An arginine on one of the target's helices stands at the center of this site, with hydrophobic surface and acidic side chains beside it. The target is an AfsR/SARP family transcriptional regulator from Trebonia sp., and the binder is a nanobody of 123 residues. Every structure and change in binding here comes from computation, with no measurement to confirm it.

Target sequence: MTAWRDEREIQAGQPRQLAVLGMLATRANRVVSRGELVDAVWGEEPPATAEGGIYTYVAGLRRALEPDRPRRAPDRPRRAPARVLVSAGGGYMLRLDPGCLDAGVFEQRLSQARDSRVAGDAAAAERAVTEALALWRGLPFAGVPGPFAEAERHRLGELRTGAAEDRADLLLMLGRAAEAVPELTALVAAHP

Starting nanobody: QVQLQESGGGLVQAGGSLRVSCAASGRYTGFANMAWFRQAPGKEREFLAAMDYVGFTDYGDSVRGRFTISRDYAKNSVDLQLDGLRPEDTAVYYCAATYFGYGVDSPESYSYWGQGTQVTVSS

Modelled complex:
Amino acid sequence: MTAWRDEREIQAGQPRQLAVLGMLATRANRVVSRGELVDAVWGEEPPATAEGGIYTYVAGLRRALEPDRPRRAPDRPRRAPARVLVSAGGGYMLRLDPGCLDAGVFEQRLSQARDSRVAGDAAAAERAVTEALALWRGLPFAGVPGPFAEAERHRLGELRTGAAEDRADLLLMLGRAAEAVPELTALVAAHP
Amino acid sequence: QVQLQESGGGLVQAGGSLRVSCAASGRYTGFANMAWFRQAPGKEREFLAAMDYVGFTDYGDSVRGRFTISRDYAKNSVDLQLDGLRPEDTAVYYCAATYFGYGVDSPESYSYWGQGTQVTVSS
């Protein structure tokens, strides 16, 4: 009983840490103030310990992002990554190289679908949308508390729904209506 | 298919104001960022402003305090209010959007672009 409560409390702290990471990642290469992070995690009524919590979550993220390295080899600037999570100006910044992430692949597939439709190749467009949808792995930010995670779940859900509607539309254009029926049924159930 | 359409460009006297608007058509409403860039002849595209899905804004240094971005999430649109216009603000103004881009001030972070609207500021 007690051990499960302790593990649950530890896991509850992890969800807020994930919200901090998500906020920093969506604003990569820009400084996010401590106040903005507090607002993202707790909204209008943060606890008195909120800023200390942000510090703790950032410390945890630094350990996860740069593990087992007391310090990245000093004076070795070649291909070695610099510090990933930087303190700056009363806030924090996540440094990312553009185009390194799975999110970029999703937009690439949507762009491929758009280009294929313009070229009149509905089959290629359907394949590209189907590949984009295959990148979804469960509900984004599931179990993550706070207004940032709620907004992001909503935004990403609308994006997935739009892609699913595009796929259904392309299947109908291709004369594959039987394959579109389960997709359309799921969309109607999700949006009564 | 996402298409971005700018409007509101035109000719204006120095010191004047103009509002440019951008509407996104299509099924996708969840852009992580919508942004404005501009490009004068012979120059690279310049970042002006962006607003993310939850309302955080970023401005380019040359326009901070003069330009104001606003976003209507229900209409999937973004506007840029251009105040205190100067002849050096003359350019084609482009709307841009992305679902997952990073580096909000980098053109490479945006997958969708409008055709642009001309803004001309006379002396």
């Amino acid at each position: 009983m007690t051990a499960w409560r302790d593990e649950r409390e530890i896991q509850a702290g992890q969800p807020r840490q994930l919200a901090v990471l998500g906020m920093l990642a969506t604003r990569a290469n820009r400084v996010v103030s401590r106040g903005e992070l507090v607002d993202a995690v707790w909204g209008e009524e943060p606890p008195a310990t909120a800023e200390g919590g942000i510090y703790t979550y950032v410390a945890g993220l630094r350990r996860a992002l740069e593990p087992d390295r007391p310090r990245r080899a000093p004076d070795r600037p070649r291909r070695a990554p610099a510090r990933v999570l930087v303190s700056a100006g009363g806030g924090y910044m996540l440094r990312l190289d553009p185009g390194c992430l799975d999110a970029g692949v999703f937009e690439q597939r949507l762009s491929q679908a758009r280009d294929s439709r313009v070229a009149g190749d509905a089959a290629a467009a359907e394949r590209a949308v189907t590949e984009a949808l295959a990148l979804w792995r469960g509900l984004p930010f599931a179990g993550v508390p706070g207004p940032f995670a709620e907004a992001e779940r909503h935004r990403l859900g609308e994006l997935r729904t739009g892609a699913a509607e595009d796929r259904a539309d392309l299947l109908l254009m291709l004369g594959r209506a039987a394959e579109a029926v389960p997709e359309l049924t799921a969309l109607v159930a999700a949006h009564p | 298919q996402v298409q971005l359409q700018e409007s509101g460009g035109g000719l204006v006297q120095a010191g004047g104001s103009l509002r440019v608007s951008c509407a996104a058509s299509g099924r996708y409403t969840g852009f992580a960022n919508m942004a404005w860039f501009r490009q004068a002849p012979g120059k690279e595209r310049e970042f002006l402003a962006a607003m993310d899905y939850v309302g955080f804004t970023d401005y380019g240094d040359s326009v901070r305090g003069r330009f104001t971005i606003s976003r209507d999430y229900a209409k999937n649109s973004v506007d840029l209010q251009l105040d205190g216009l100067r002849p050096e603000d003359t350019a084609v103004y482009y709307c841009a959007a992305t679902y997952f881009g990073y580096g909000v001030d980098s053109p490479e972070s945006y997958s969708y672009w409008g055709q642009g609207t001309q803004v001309t500021v006379s002396s």

Numbering runs sequentially along each chain, with no antibody scheme. The central arginine is the target's R155, which CDR1, CDR2 and CDR3 all reach. Both chains begin with an arginine at position 27, so ownership matters there. Each step edits the binder and is compared with the parent, the best design up to that point.

## Step 1: D52T

D52, in CDR2, forms a salt bridge with the target's R27. Versus the parent, D52T is predicted to bind far worse, and it is dropped. The variant has no reliable pose to inspect. Threonine is similar in size but uncharged, so the lost pairing with arginine is the likely cause.

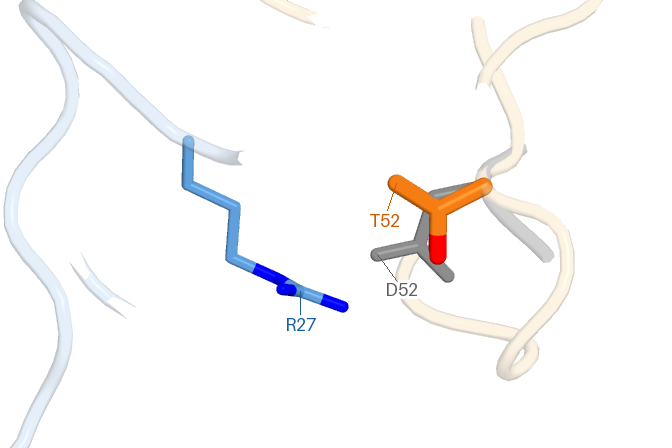
D52T laid onto the parent's pose near the target's R27, with the old side chain gray, the new one orange and target residues blue. Dashes in these pictures mark polar contacts in a single prediction; the text follows the consensus of the predictions, so the two can differ.

## Step 2: Y99T

Y99, in CDR3, packs against the target's E107 and L159, and its backbone hydrogen-bonds to E107 and R155. According to the structural model, Y99T greatly decreases binding, so the parent stays. No dependable complex emerges. Threonine has the same backbone groups, which suggests that the ring's packing is needed to hold them in place.

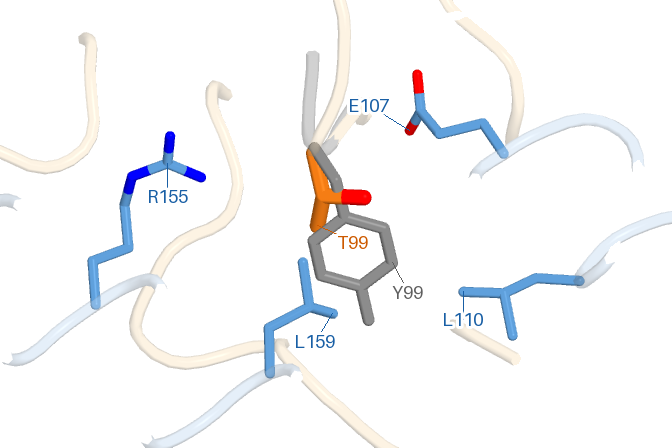
Y99T laid onto the parent's pose, with the target's E107, L110, R155 and L159.

## Step 3: Y99N

Y99N puts an amide in place of the same ring, which lies against the target's E107 and L159. With this edit, the modelled association deteriorates sharply, and Y99 is retained. Again the binder cannot be placed with confidence. Two different small polar residues give the same result, so the position probably needs a large packing surface.

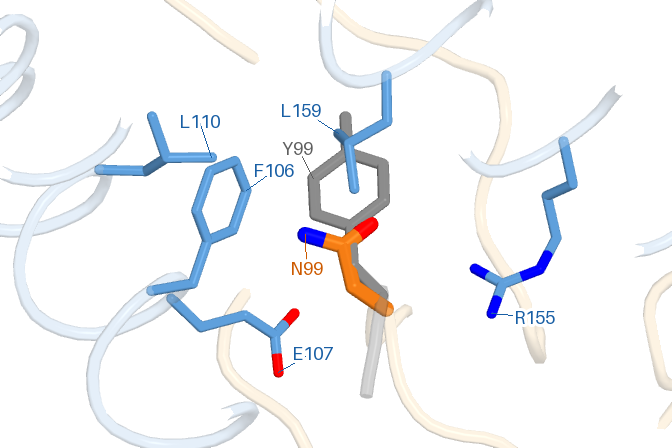
Y99N laid onto the parent's pose, among the target's F106, E107, L110, R155 and L159.

## Step 4: T29N and F56I

T29, in CDR1, grazes the target's E158, while F56, in CDR2, rests on the target's M23, R27 and E36. The computed binding call for T29N with F56I is a loss, and neither is kept. N29 only brushes E158 and L159, and I56 hardly reaches the ring's former partners. The binder's D105 also loses its salt bridge to the target's R30. Reduced packing at 56 is a plausible cause, though the edits are not tested separately.

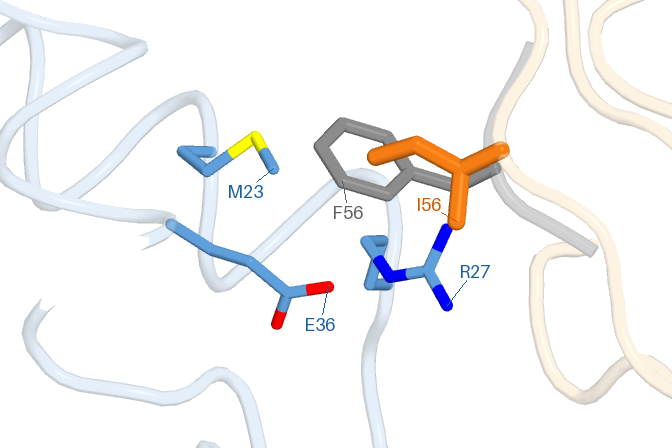
F56I beside the target's M23, R27 and E36.

## Step 5: A32N

A32, in CDR1, makes only glancing contact with the target's R155. A32N makes predicted binding stronger, and this variant becomes the parent. N32 packs against the target's T26 and R155, and the binder's Q1 gains a hydrogen bond to the target's D166. The longer side chain appears to fill space that alanine leaves empty, with an amide that suits polar neighbors.

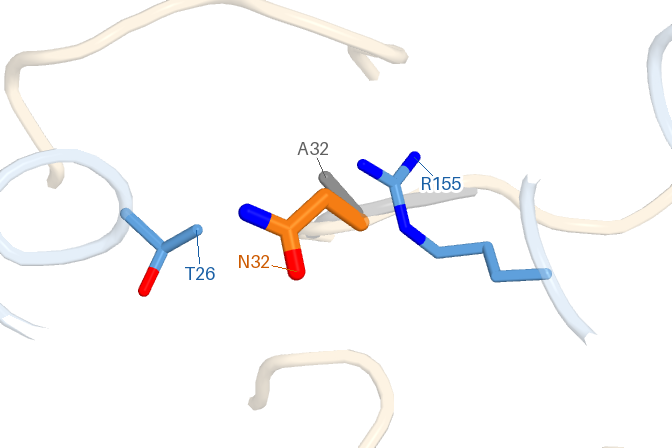
A32N with the target's T26 and R155.

## Step 6: T98D and Y102W

In CDR3, T98 hydrogen-bonds to the target's E107. Y102 lies on the target's A3, A25, A28 and L96, and shares a backbone hydrogen bond with A28. Following T98D and Y102W, predicted affinity decreases steeply, and both are discarded. D98 brings a negative charge close to E107, and the binder's Y99 and F100 lose their backbone bonds to that glutamate. W102 sits against the target's A28, P98 and L101. Charge repulsion is a likely contributor, but the larger ring may share the blame.

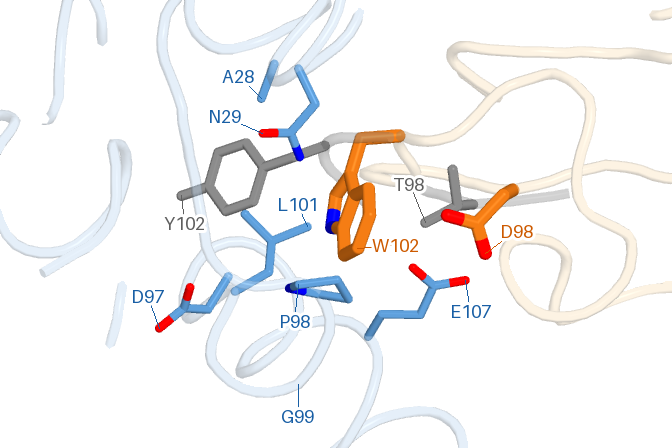
Y102W and T98D, with the target's A28, P98, L101 and E107.

## Step 7: Y28I

Y28, in CDR1, covers the target's L110, G162, A163 and D166 and hydrogen-bonds to D166. Versus the parent, Y28I is expected to bind much worse, so tyrosine stays. The model finds no convincing pose. Isoleucine offers hydrophobic surface but no side-chain donor for the aspartate, and that may be the decisive difference.

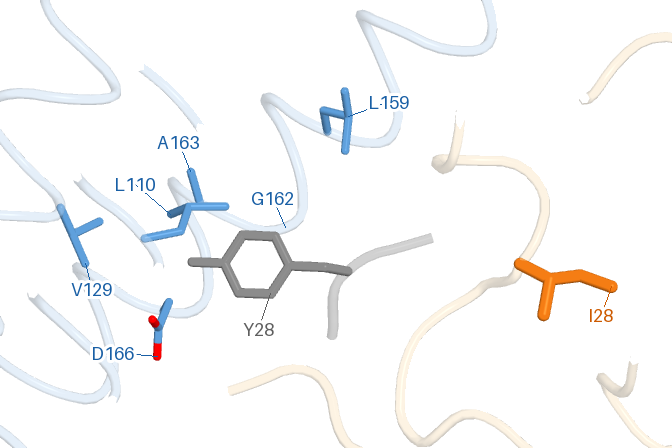
Y28I laid onto the parent's pose, with the target's L110, G162, A163 and D166.

## Step 8: G30D and Y53F

The backbone of G30, in CDR1, hydrogen-bonds to the target's R155. Y53, in CDR2, packs against the target's A151 and R155 and hydrogen-bonds to H154. According to the structural model, G30D with Y53F decreases binding severely, and the pair is set aside. Without a trustworthy pose, the cause is uncertain. Aspartate adds bulk and negative charge in the vicinity of the target's E158, while phenylalanine lacks the hydroxyl that could bond to H154.

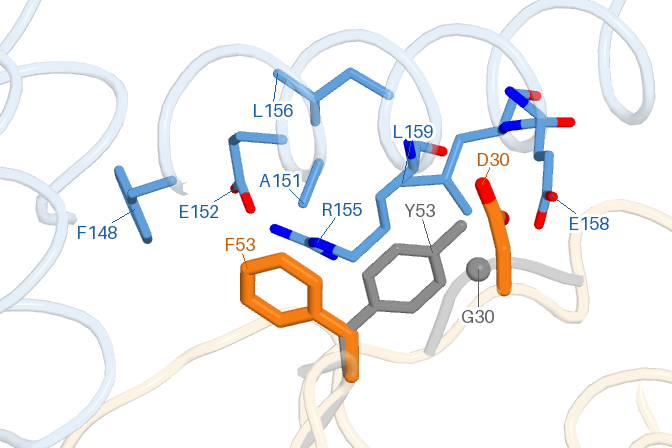
Y53F and G30D laid onto the parent's pose, near the target's A151, E152, R155 and E158.

## Step 9: Y102L

Y102L replaces the CDR3 tyrosine that contacts the target's A3, A25, A28 and L96. With this edit, the modelled association improves, and L102 is carried forward. The leucine packs against the target's L101, and their backbones form a hydrogen bond. The binder's S109 also bonds to the L101 backbone, and its Y112 meets the target's R114. A smaller hydrophobic side chain probably lets the loop settle more closely on this nonpolar patch.

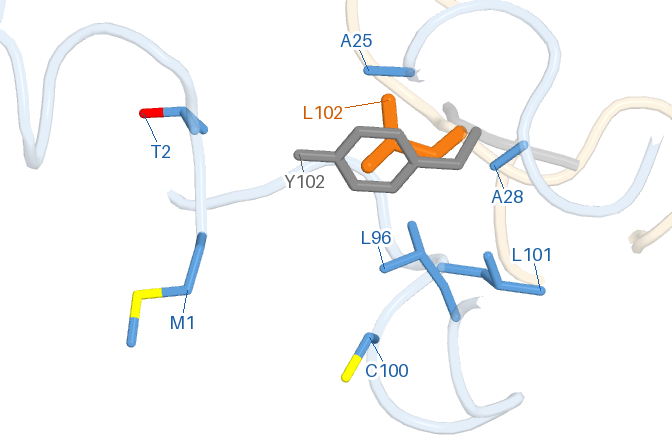
Y102L among the target's A25, A28, L96 and L101.

## Step 10: G30A

G30A adds a methyl group where the binder's backbone bonds to the target's R155. The computed binding call is essentially no change, and the parent keeps glycine. A30 preserves the bond and adds packing on R155, while hydrogen bonds from the binder's T29 and Y53 to the target's E158 and H154 disappear. These changes may cancel. Glycine is evidently not required, so the loss in step 8 probably involves more than acquiring a side chain here.

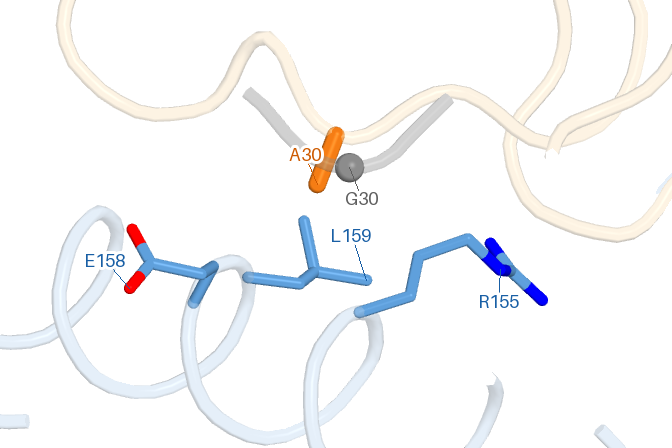
G30A next to the target's R155, E158 and L159.

## Step 11: Y28N and D58E

Y28 spans the target's L110, G162, A163 and D166, bonding to the last. D58, in CDR2, forms salt bridges with the target's R27 and R30. Together, Y28N and D58E make predicted binding about the same, and neither is adopted. N28 keeps the D166 hydrogen bond, adds one to the A163 backbone and packs against L159 and G162. E58 retains the bridge to R30. Set beside Y28I, this suggests that hydrogen bonding matters more than the ring at position 28.

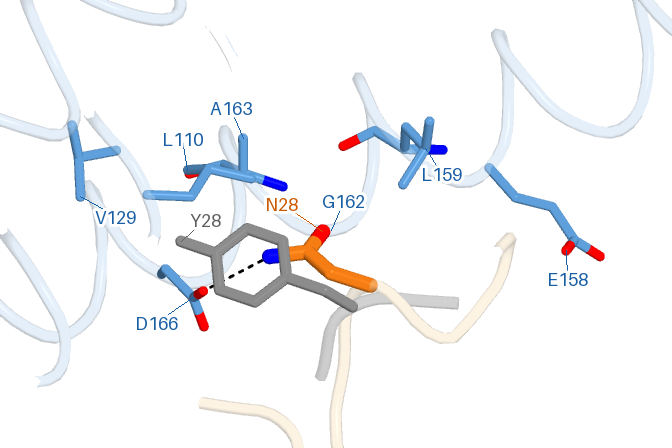
Y28N with the target's L159, G162, A163 and D166.

## Step 12: Y28E and D58E

Y28E replaces the tyrosine bonded to the target's D166, and D58E again lengthens the aspartate paired with the target's R27 and R30. Relative to the parent, predicted affinity decreases heavily, and the variant is dropped. The pose shifts, with E28 close to D166 and E58 scarcely reaching R30. Only position 28 differs from step 11, so the loss points to that glutamate, probably through repulsion from D166.

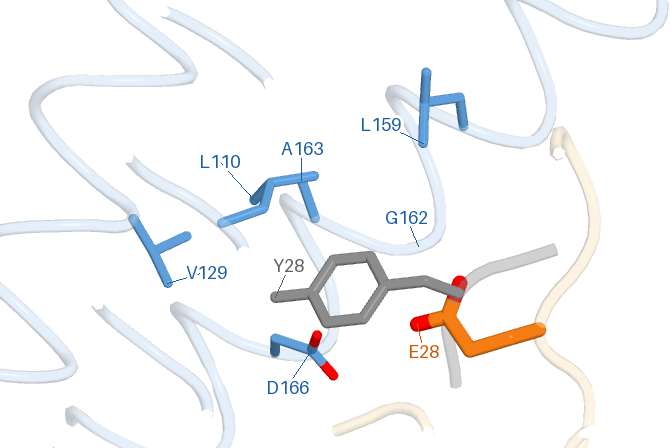
Y28E with the target's L110, G162, A163 and D166.

## Step 13: R27K

The binder's R27, in CDR1, packs against the target's E165 and forms salt bridges with D166 and D169, but it also approaches the positive R117. Versus the parent, R27K is predicted to bind about equally well, so the parent stands. K27 retains only the E165 packing. Relief from repulsion by R117 may offset the lost bridges.

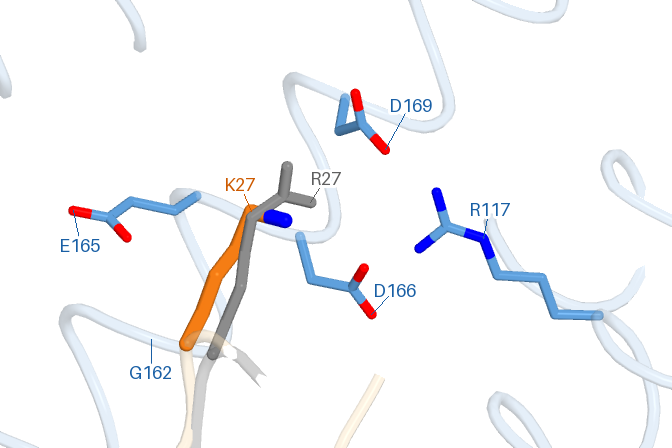
The binder's R27K near the target's R117, E165, D166 and D169.

## Step 14: N32Q and Y53W

N32 rests on the target's R155, while Y53 packs against A151 and R155 and bonds to H154. According to the structural model, N32Q with Y53W decreases binding, and neither goes forward. Q32 touches the target's T26 and R155, and W53 packs against A151, H154 and R155 while bonding to the A151 backbone. These local contacts do not explain the loss. The added bulk may displace the binder, whose L102 loses its backbone bond to the target's L101.

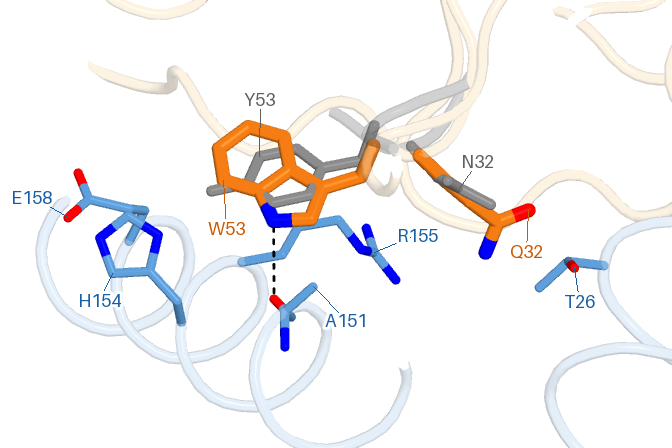
Y53W and N32Q, with the target's T26, A151, H154 and R155.

## Step 15: R27K and V54A

The binder's R27 lies against the target's E165, D166 and D169, near R117, and V54, in CDR2, just brushes the target's A151. With R27K and V54A, the modelled association improves, and both enter the parent. K27 forms a salt bridge with D166, and A54 packs against the target's F148. The binder's Y53 gains packing on the target's H154, and F56 trades the target's E36 for D39 and A40. Since R27K alone is neutral, V54A probably drives the gain by letting CDR2 seat more closely, though it may depend on the lysine.

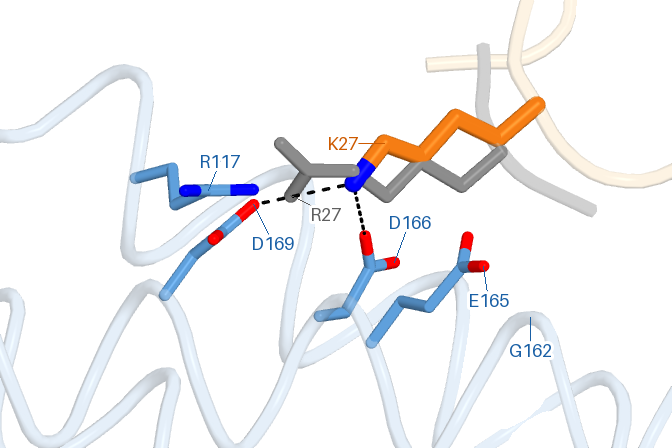
The binder's R27K with the target's R117, G162, E165, D166 and D169.

## Step 16: G103I

G103, in CDR3, lightly touches the target's T26, A28 and L101. The computed binding call for G103I is a large loss, so glycine remains. I103 packs against L101, but the binder's L102 leaves the target's A25, and S109 loses its bond to the L101 backbone. Although contacts form elsewhere, the loop probably needs glycine's small size or backbone freedom.

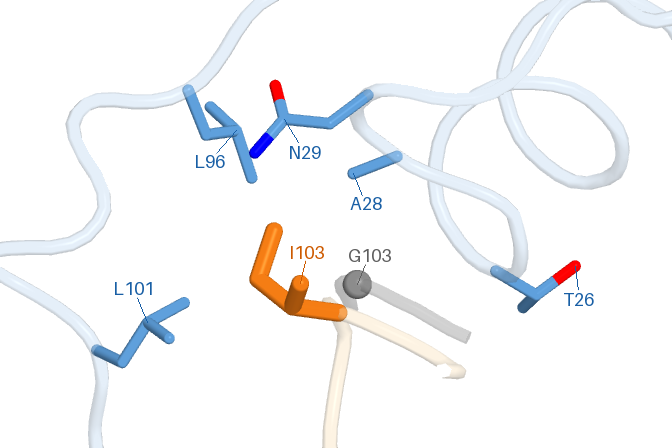
G103I among the target's T26, A28, L96 and L101.

## Step 17: T98V and D105I

In CDR3, T98 hydrogen-bonds to the target's E107, and D105 forms a salt bridge with the target's R30. T98V with D105I makes predicted binding much weaker, and both are dropped. The binder has no well-defined placement. Each edit puts hydrocarbon where a charged target residue had a polar partner, so either or both could be responsible.

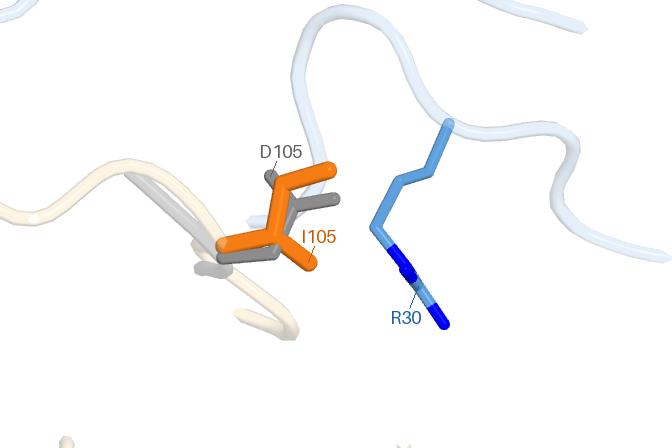
D105I laid onto the parent's pose beside the target's R30.

## The resulting design

The best design comes from step 15 and carries R27K, A32N, V54A and Y102L. Its interface is modelled with confidence, and it is predicted to bind far better than the starting nanobody.

Final nanobody: QVQLQESGGGLVQAGGSLRVSCAASGKYTGFNNMAWFRQAPGKEREFLAAMDYAGFTDYGDSVRGRFTISRDYAKNSVDLQLDGLRPEDTAVYYCAATYFGLGVDSPESYSYWGQGTQVTVSS

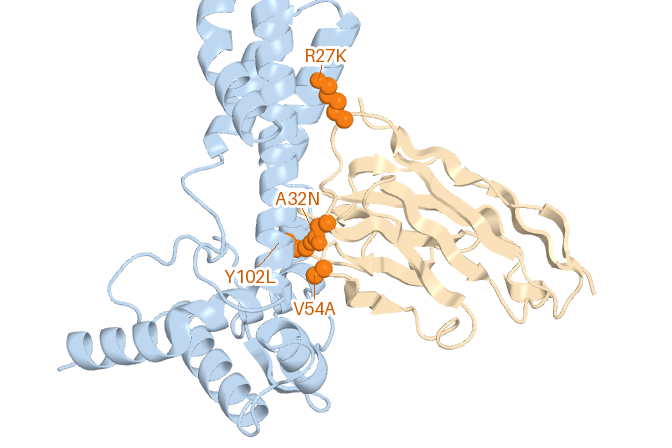
The whole final complex, with the target pale blue, the binder pale orange and side chains that differ from the start as orange spheres.

## What this target wants

The predictions favor a CDR3 anchored on the target's E107, R155 and L159. Binder position 99 wants a large packing side chain such as tyrosine, and T98 supplies a neutral hydrogen-bonding partner for E107. F100 lies on the target's F106, W136, L156 and L159, but is never varied. Further along the loop, the model prefers leucine to tyrosine at 102 and glycine to isoleucine at 103.

The charged parts of the site favor complementary partners. Binder position 28 appears to need a donor for the target's D166, either tyrosine or asparagine, and position 27 accepts arginine or lysine. The binder's D52 should stay acidic for the target's R27. D105, facing the target's R30, is also worth keeping, although its evidence comes from a paired edit.

Around the target's R155 and F148, the predictions favor modest side chains on the binder: glycine or alanine at 30, asparagine at 32 and alanine at 54, alongside the existing rings of Y53 and F56. They argue against acids facing the target's D166 or E107, small polar residues at binder position 99, and hydrophobic replacements for the polar groups that meet the target's charges.